Client: My target is a putative oxidoreductase from Actinomycetes: MQFGIMTVGDVTPDPVRGTTPTENERIKNTVRTAMKTEEVGLDVFATGQHHNPPFIAPANPPILMAHLAALTKNILLSTSTTLITTTDPVRIAEDYAYAQHLTDGRVDLMLGRGNTGPVYPWFGKDIRKGISLAVENYHLLRRLWREENLQWEGEAVPSAVRALWAWNC

The starting minibinder is: MFLFHQDADIVLYEEIPIEYYAESGKYNIIITIIITKKGITKIFARLAKNSNSEESADVLHKVIKEVNRLL

Predicted complex (target, then binder):
């Protein structure tokens, strides 16, 4: 069983100090929290992903993971969750494959529908179809990581892209 | 609630709100449990409302240690 710290990345009052940080302070504190999670001997650090206020810090988990790859040695880097409905699955596949290479296999993703209905139209999506979209995009994502020359709805995925995404899962 | 894992098809995700009383004050904590076919595989702690300090990381670490002791 693995134990860890999770953050959702909200920019809200600190319960100890009563003051609200700047976005810069919040993002940097997220990095320090992830490093602290490793220092104290926990197994995994997980970030949420959101597109809306008050959740500014976790908008781009692969960028955070790339930064943490250089600052941590052993901790697993997870999401809770990567939003598989509001991000293009080709982009998800390439960003996290890159992070997996940078971390030498420490990426350990959880992916979900996302419960924030108001953000779906921003991406041309409909939350009423969110579960079916999540299932479809999850299957595409797994194939993108494993297959050379993938055909998906009549589109070819170039073999060079597969080489970047190859990881030991 | 259910999610996908990168290597498995489906996982269950359960959130349990608790109150934690430290010398520095009361904290509202969310314990998150990840359940697979093999049972509970991961346990996380977070503040219900966010914190941006190392003091909050220390509180969360103490909460995780207490949860681990009870298992």
């Amino acid at each position: 069983m693995q134990f860890g710290i999770m953050t959702v990345g909200d920019v809200t009052p600190d319960p100890v100090r009563g003051t609200t940080p700047t976005e810069n302070e919040r993002i940097k504190n997220t990095v320090r929290t992830a490093m602290k999670t490793e220092e104290v001997g926990l197994d995994v650090f997980a970030t949420g992903q959101h597109h809306n206020p008050p959740f500014i810090a976790p908008a781009n988990p692969p960028i955070l993971m790339a930064h943490l790859a250089a600052l941590t040695k052993n901790i697993l880097l997870s999401t809770s969750t990567t939003l598989i409905t509001t991000t293009d699955p080709v982009r998800i596949a390439e960003d996290y494959a890159y992070a997996q290479h940078l971390t030498d296999g420490r990426v350990d993703l959880m992916l979900g529908r996302g419960n924030t209905g108001p953000v779906y139209p921003w991406f041309g999506k409909d939350i009423r179809k969110g579960i079916s979209l999540a299932v479809e995009n999850y299957h595409l994502l797994r194939r993108l990581w494993r297959e050379e020359n993938l055909q998906w709805e009549g589109e070819a995925v170039p073999s060079a892209v597969r080489a970047l995404w190859a990881w030991n899962c | 609630m259910f999610l996908f894992h990168q290597d498995a098809d489906i996982v269950l995700y359960e959130e349990i709100p608790i109150e934690y009383y430290a010398e520095s004050g009361k904290y509202n904590i969310i314990i998150t449990i990840i359940i697979t076919k093999k049972g509970i595989t991961k346990i996380f702690a977070r503040l219900a409302k966010n914190s941006n300090s190392e003091e909050s990381a220390d509180v969360l670490h103490k909460v995780i240690k207490e949860v681990n002791r009870l298992l």

Where do they meet?

Consultant: A binder strand pairs with the target strand from Gln2 to Met6, and the binder helix covers target Phe3, Ile5 and Leu42. One binder loop lies near target Leu111 and Tyr138, another near Asp10 and Arg26. All structures and outcomes here are predictions rather than measurements, so real binding may differ.

Edited residues are the binder's; their contact partners are the target's. Each variant is compared with the reference, the best design so far.

Client: What about glutamine 6 to tyrosine with arginine 46 to glutamate?

Consultant: Gln6 hydrogen-bonds to the backbone of Val107 and Leu109, while Arg46 rests against Met6 and Val8. The calculation disfavors this variant. Glu46 bonds to the Val8 backbone, but Tyr6 only grazes the target, suggesting a lost loop anchor.

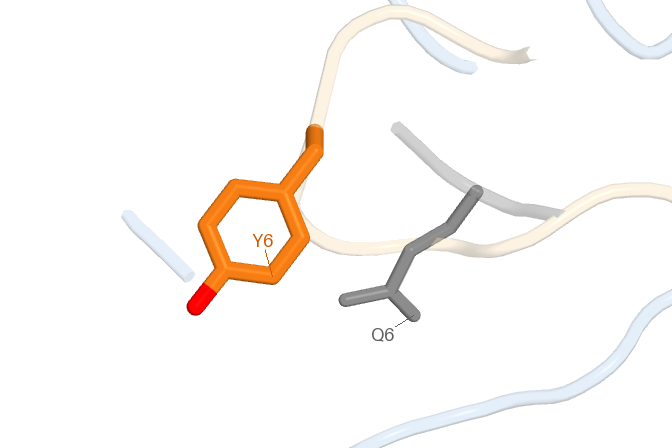
Glutamine 6 to tyrosine, overlaid with the old side chain gray and the new orange; target residues, blue elsewhere, are too distant to appear. Throughout, dashed lines are the polar contacts of just the one model drawn; the text counts only contacts that most of the models share.

Client: Asparagine 50 to glutamate with asparagine 52 to tyrosine?

Consultant: Asn50 contacts Asp10 and Arg26; Asn52 contacts Arg26 and Asn29. The computed result is essentially unchanged. The new side chains bond to the backbone at Val8 and Met6, perhaps offset by repulsion between Glu50 and Asp10.

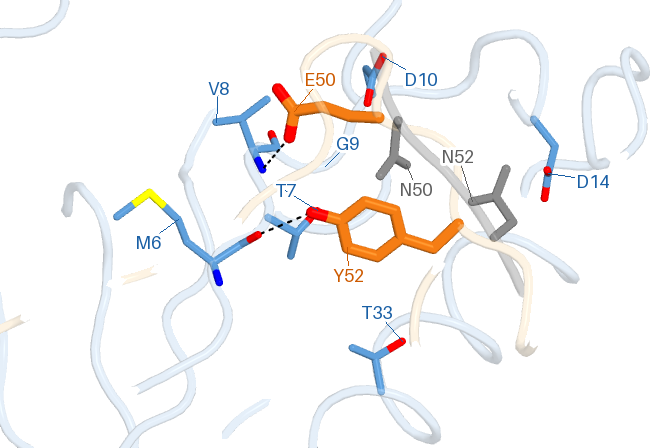
Asparagine 50 to glutamate and asparagine 52 to tyrosine, near target Met6, Val8 and Asp10.

Client: Lysine 49 to isoleucine with glutamate 55 to glutamine?

Consultant: Lys49 skims Asp10 and Thr12, and Glu55 forms a salt bridge with Arg17. This pair is computed to be unfavorable. Ile49 meets Thr12 and Gln55 meets Val16, which may not repay the lost charge pairing.

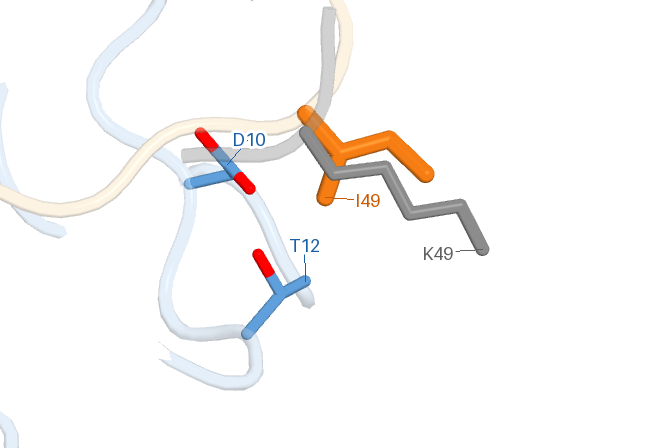
Lysine 49 to isoleucine, beside target Asp10 and Thr12.

Client: Asparagine 50 to glycine with asparagine 52 to glutamate?

Consultant: Both asparagines touch Arg26. The variant is favored by the calculation and becomes the reference. Glu52 forms a salt bridge with Arg26 and hydrogen-bonds to Thr7, while binder Ser51 gains bonds to the backbone of Asp10 and Thr12. Glycine's flexibility may let the loop settle, though neither edit is isolated.

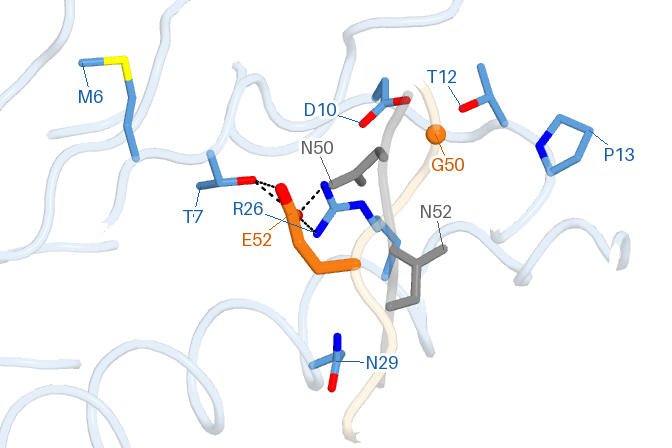
Asparagine 50 to glycine and asparagine 52 to glutamate, near target Thr7, Asp10 and Arg26.

Client: Lysine 42 to asparagine with glutamate 52 to glutamine?

Consultant: Lys42 pairs with Asp108, and Glu52 with Arg26. The calculation shows no clear preference. Asn42 bonds to Gln2 and Gln52 to the Met6 backbone, so neutral hydrogen bonds apparently can replace these salt bridges.

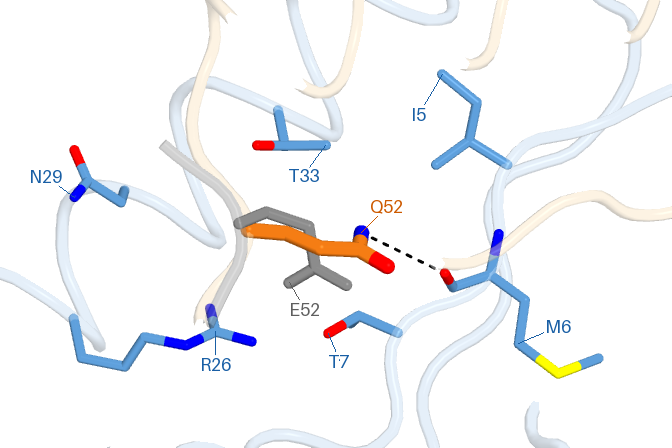
Glutamate 52 to glutamine, with target Met6, Thr7 and Arg26.

Client: Glutamine 6 to leucine with glutamate 52 to serine?

Consultant: Gln6 holds the backbone of Val107 and Leu109; Glu52 holds Thr7 and Arg26. The edits are computed to be unfavorable. Leu6 merely leans on Leu109, and Ser52 keeps only its backbone bond to Asn29. Lost polar contacts at either site could be responsible.

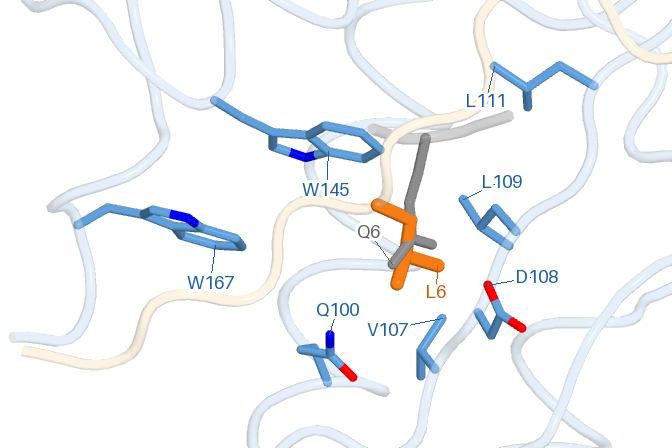
Glutamine 6 to leucine, near target Val107, Asp108 and Leu109.

Client: Phenylalanine 4 to tryptophan with isoleucine 64 to tyrosine?

Consultant: Phe4 nestles among Leu111, Ala134, Val135 and Tyr138; Ile64 covers Phe3, Gly4 and Leu42. The calculation disfavors the pair. Trp4 additionally reaches Ile84 and Gly112, but Tyr64 leaves Gly4 and binder residues flanking position 4 lose contacts, possibly through crowding.

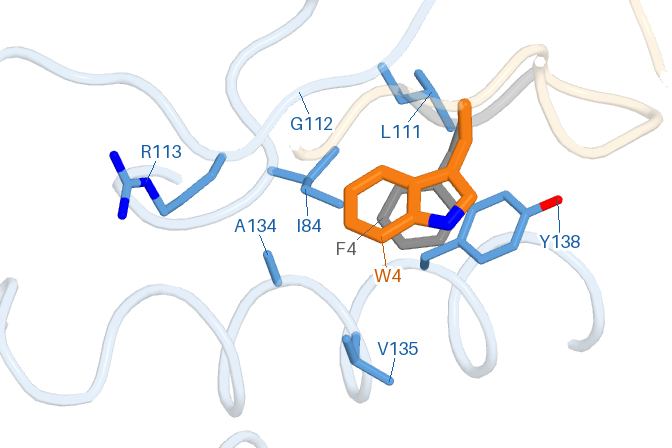
Phenylalanine 4 to tryptophan, among target Ile84, Leu111 and Tyr138.

Client: Serine 24 to tyrosine with glutamate 55 to aspartate?

Consultant: Ser24 has no lasting partner, and Glu55 now just brushes Val16. This variant is disfavored by the calculation. Neither new residue engages the target, yet the binder shifts and its Phe4 loses Leu111 and Ala134. Local contacts do not explain the shift.

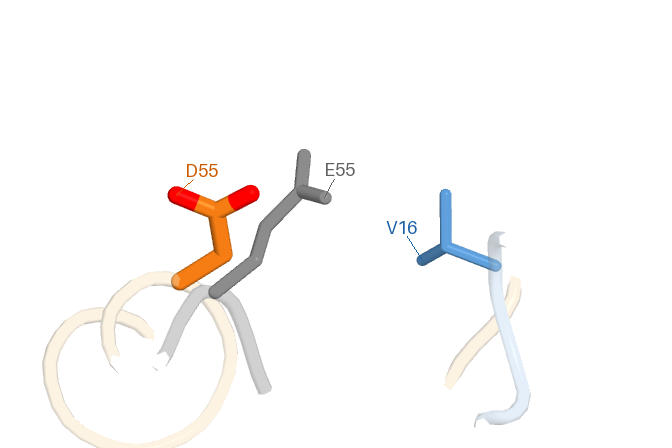
Glutamate 55 to aspartate, beside target Val16.

Client: Aspartate 9 to leucine with serine 51 to tyrosine?

Consultant: Asp9 forms a salt bridge with Arg142; Ser51 hydrogen-bonds to Asp10, Thr12 and Arg26. The computed effect is unfavorable. Leu9 finds no partner, and Tyr51 trades serine's network for a bond to Arg17 and surface packing. This loop probably suits a small polar residue.

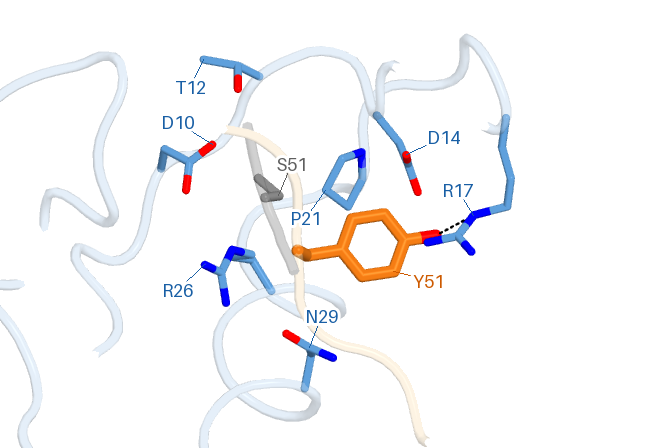
Serine 51 to tyrosine, near target Asp10, Arg17 and Arg26.

Client: Aspartate 9 to glutamate with histidine 61 to isoleucine?

Consultant: Asp9 pairs with Arg142, while His61 lies along the target helix and bonds to Thr37. The calculation puts this level with the reference. Glu9 loses the bridge, but Ile61 still touches Ile5, Lys36 and Val40, so packing may suffice there.

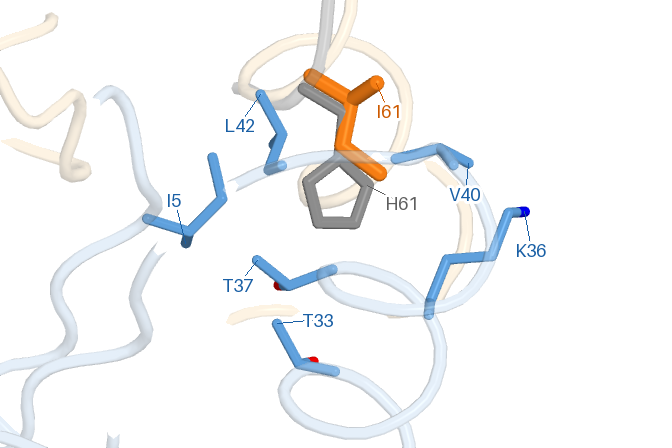
Histidine 61 to isoleucine, against target Ile5, Thr37 and Val40.

Client: Phenylalanine 4 to tyrosine with glycine 50 to isoleucine?

Consultant: Phe4 occupies the hydrophobic patch around Val135, and Gly50's backbone bonds to Asp10. The calculation strongly disfavors this variant. Tyr4 keeps its backbone bond to Leu111 but rests only against Tyr138; Ile50 adds Pro15. Burying a hydroxyl may be costly, as may stiffening the loop.

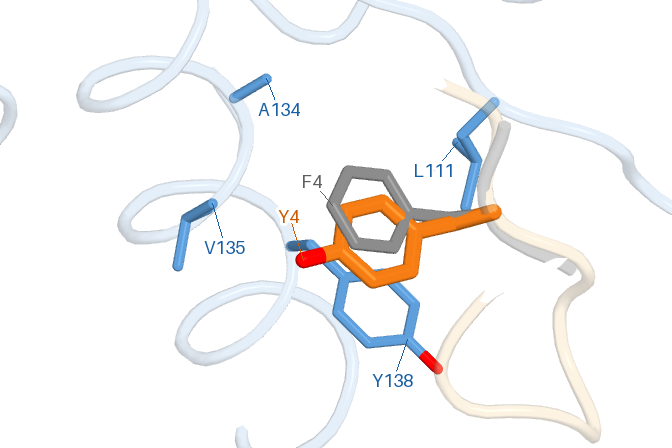
Phenylalanine 4 to tyrosine, with target Leu111, Ala134, Val135 and Tyr138.

Client: Phenylalanine 4 to proline with arginine 46 to glutamate?

Consultant: Besides filling that patch, Phe4 pairs its backbone with Leu111; Arg46 touches Met6 and Val8. Together the edits are computed to be unfavorable. Pro4 only grazes Gln100, and Glu46 retains just Met6. Proline lacks both an aromatic ring and a backbone NH, which likely rearranges the loop.

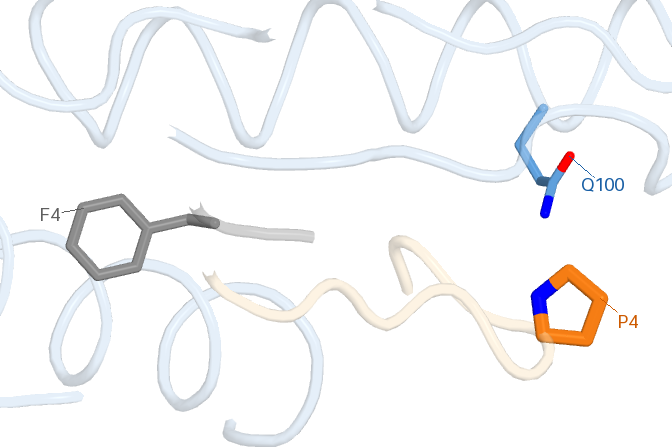
Phenylalanine 4 to proline, overlaid near target Gln100.

Client: Aspartate 7 to glutamate with aspartate 9 to serine?

Consultant: Asp7 sits at the fringe of Arg142, Asp9's salt-bridge partner. The calculation disfavors the change. Glu7 stays peripheral and Ser9 skims Tyr138. The bridge disappears, but the Glu9 variant tolerates that, so the cause is unclear.

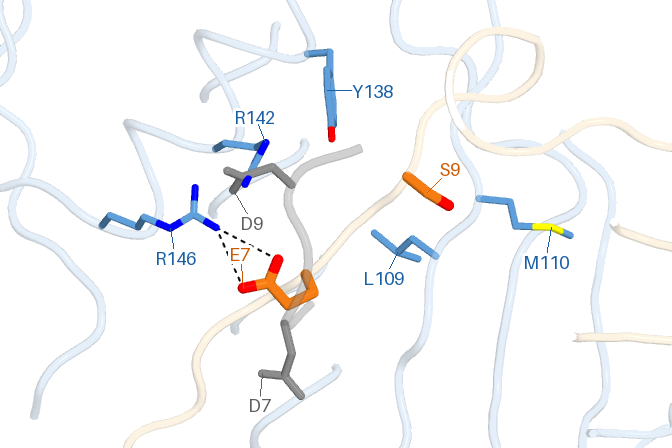
Aspartate 7 to glutamate and aspartate 9 to serine, overlaid near target Tyr138 and Arg142.

Client: Asparagine 68 to arginine with leucine 71 to phenylalanine?

Consultant: Both touch Phe3 from the binder's C-terminal end. This pair is computed to be favorable and joins the reference. Both keep that contact, while Arg68 bonds to the Gly41 backbone and Phe71 also covers Met1. Longer reach and a broader hydrophobic face may each contribute.

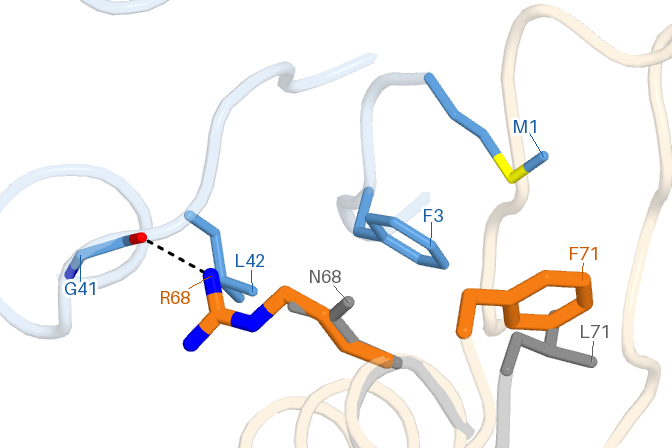
Asparagine 68 to arginine and leucine 71 to phenylalanine, beside target Met1, Phe3 and Gly41.

Client: Glutamate 52 to tyrosine with phenylalanine 71 to isoleucine?

Consultant: Glu52 engages Thr7 and Arg26; Phe71 spans Met1 and Phe3. The calculation finds little difference. Tyr52 touches Thr7 and bonds to the Met6 backbone, and Ile71 keeps Met1, which seems adequate.

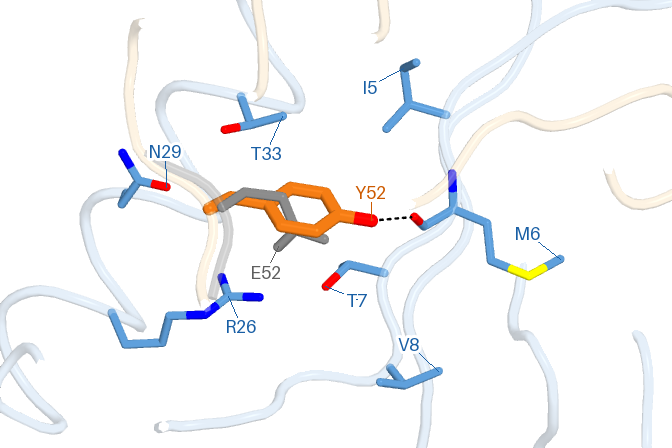
Glutamate 52 to tyrosine, near target Met6, Thr7 and Arg26.

Client: Phenylalanine 44 to isoleucine with glutamate 54 to leucine?

Consultant: Phe44 lies across Gly4 to Met6 and reaches Val44, Ala46 and Met110; Glu54 scarcely meets Asn29. The computed outcome is neutral. Ile44 keeps Gly4 to Met6, and Leu54's contact with Arg32 may compensate for the rest.

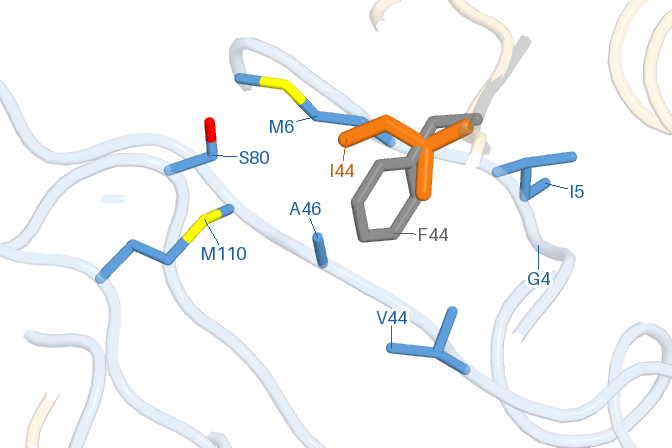
Phenylalanine 44 to isoleucine, over target Gly4, Ile5 and Met6.

Client: Aspartate 9 to proline with isoleucine 40 to lysine?

Consultant: Asp9 pairs with Arg142, and Ile40, on the pairing strand, touches Met1. The calculation favors this variant, making it the reference. Neither new residue makes much contact, but binder Phe2, Phe4 and Ile10 gain Ile131, Ile84 and Met110, respectively, as some other loop contacts lapse. Proline may reshape the loop, though its share is uncertain.

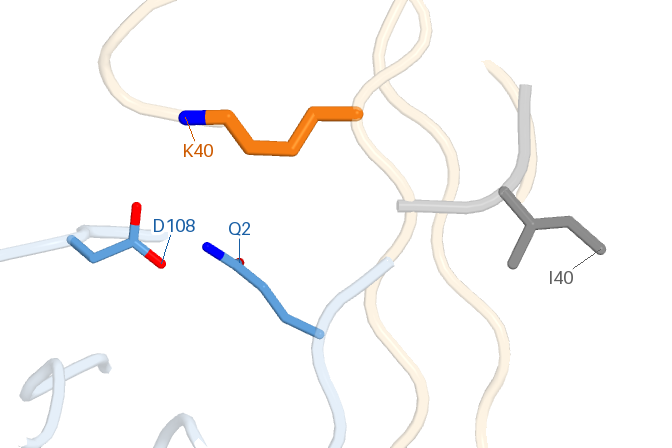
Isoleucine 40 to lysine, overlaid near target Gln2 and Asp108.

Client: Which design is best overall?

Consultant: The calculation strongly favors this one over the start, with Pro9, Lys40, Gly50, Glu52, Arg68 and Phe71: MFLFHQDAPIVLYEEIPIEYYAESGKYNIIITIIITKKGKTKIFARLAKGSESEESADVLHKVIKEVRRLF

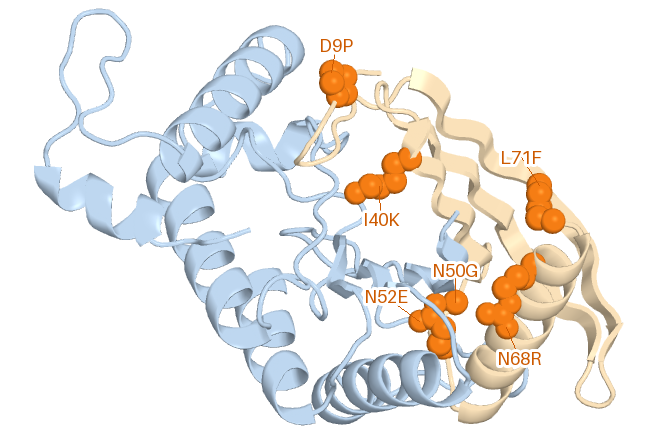
The whole complex, target pale blue and binder pale orange, with side chains that differ from the start as orange spheres.

Client: What does this target want from a binder?

Consultant: The predictions favor binder residues 41 to 45 pairing with the target's first strand, supported by hydrophobic side chains at 43, 44, 60, 64 and 71, with arginine at 68. In the binder's loops, they favor phenylalanine at 4, glutamine at 6 for bonding to the target backbone, and small Gly50 and Ser51 beside a long hydrogen-bonding residue at 52. Individual salt bridges appear replaceable.

Since the edits come in pairs, the cautions are inferences: avoid a hydroxyl, extra bulk or proline at 4, losing the amide at 6, and a large ring at 51.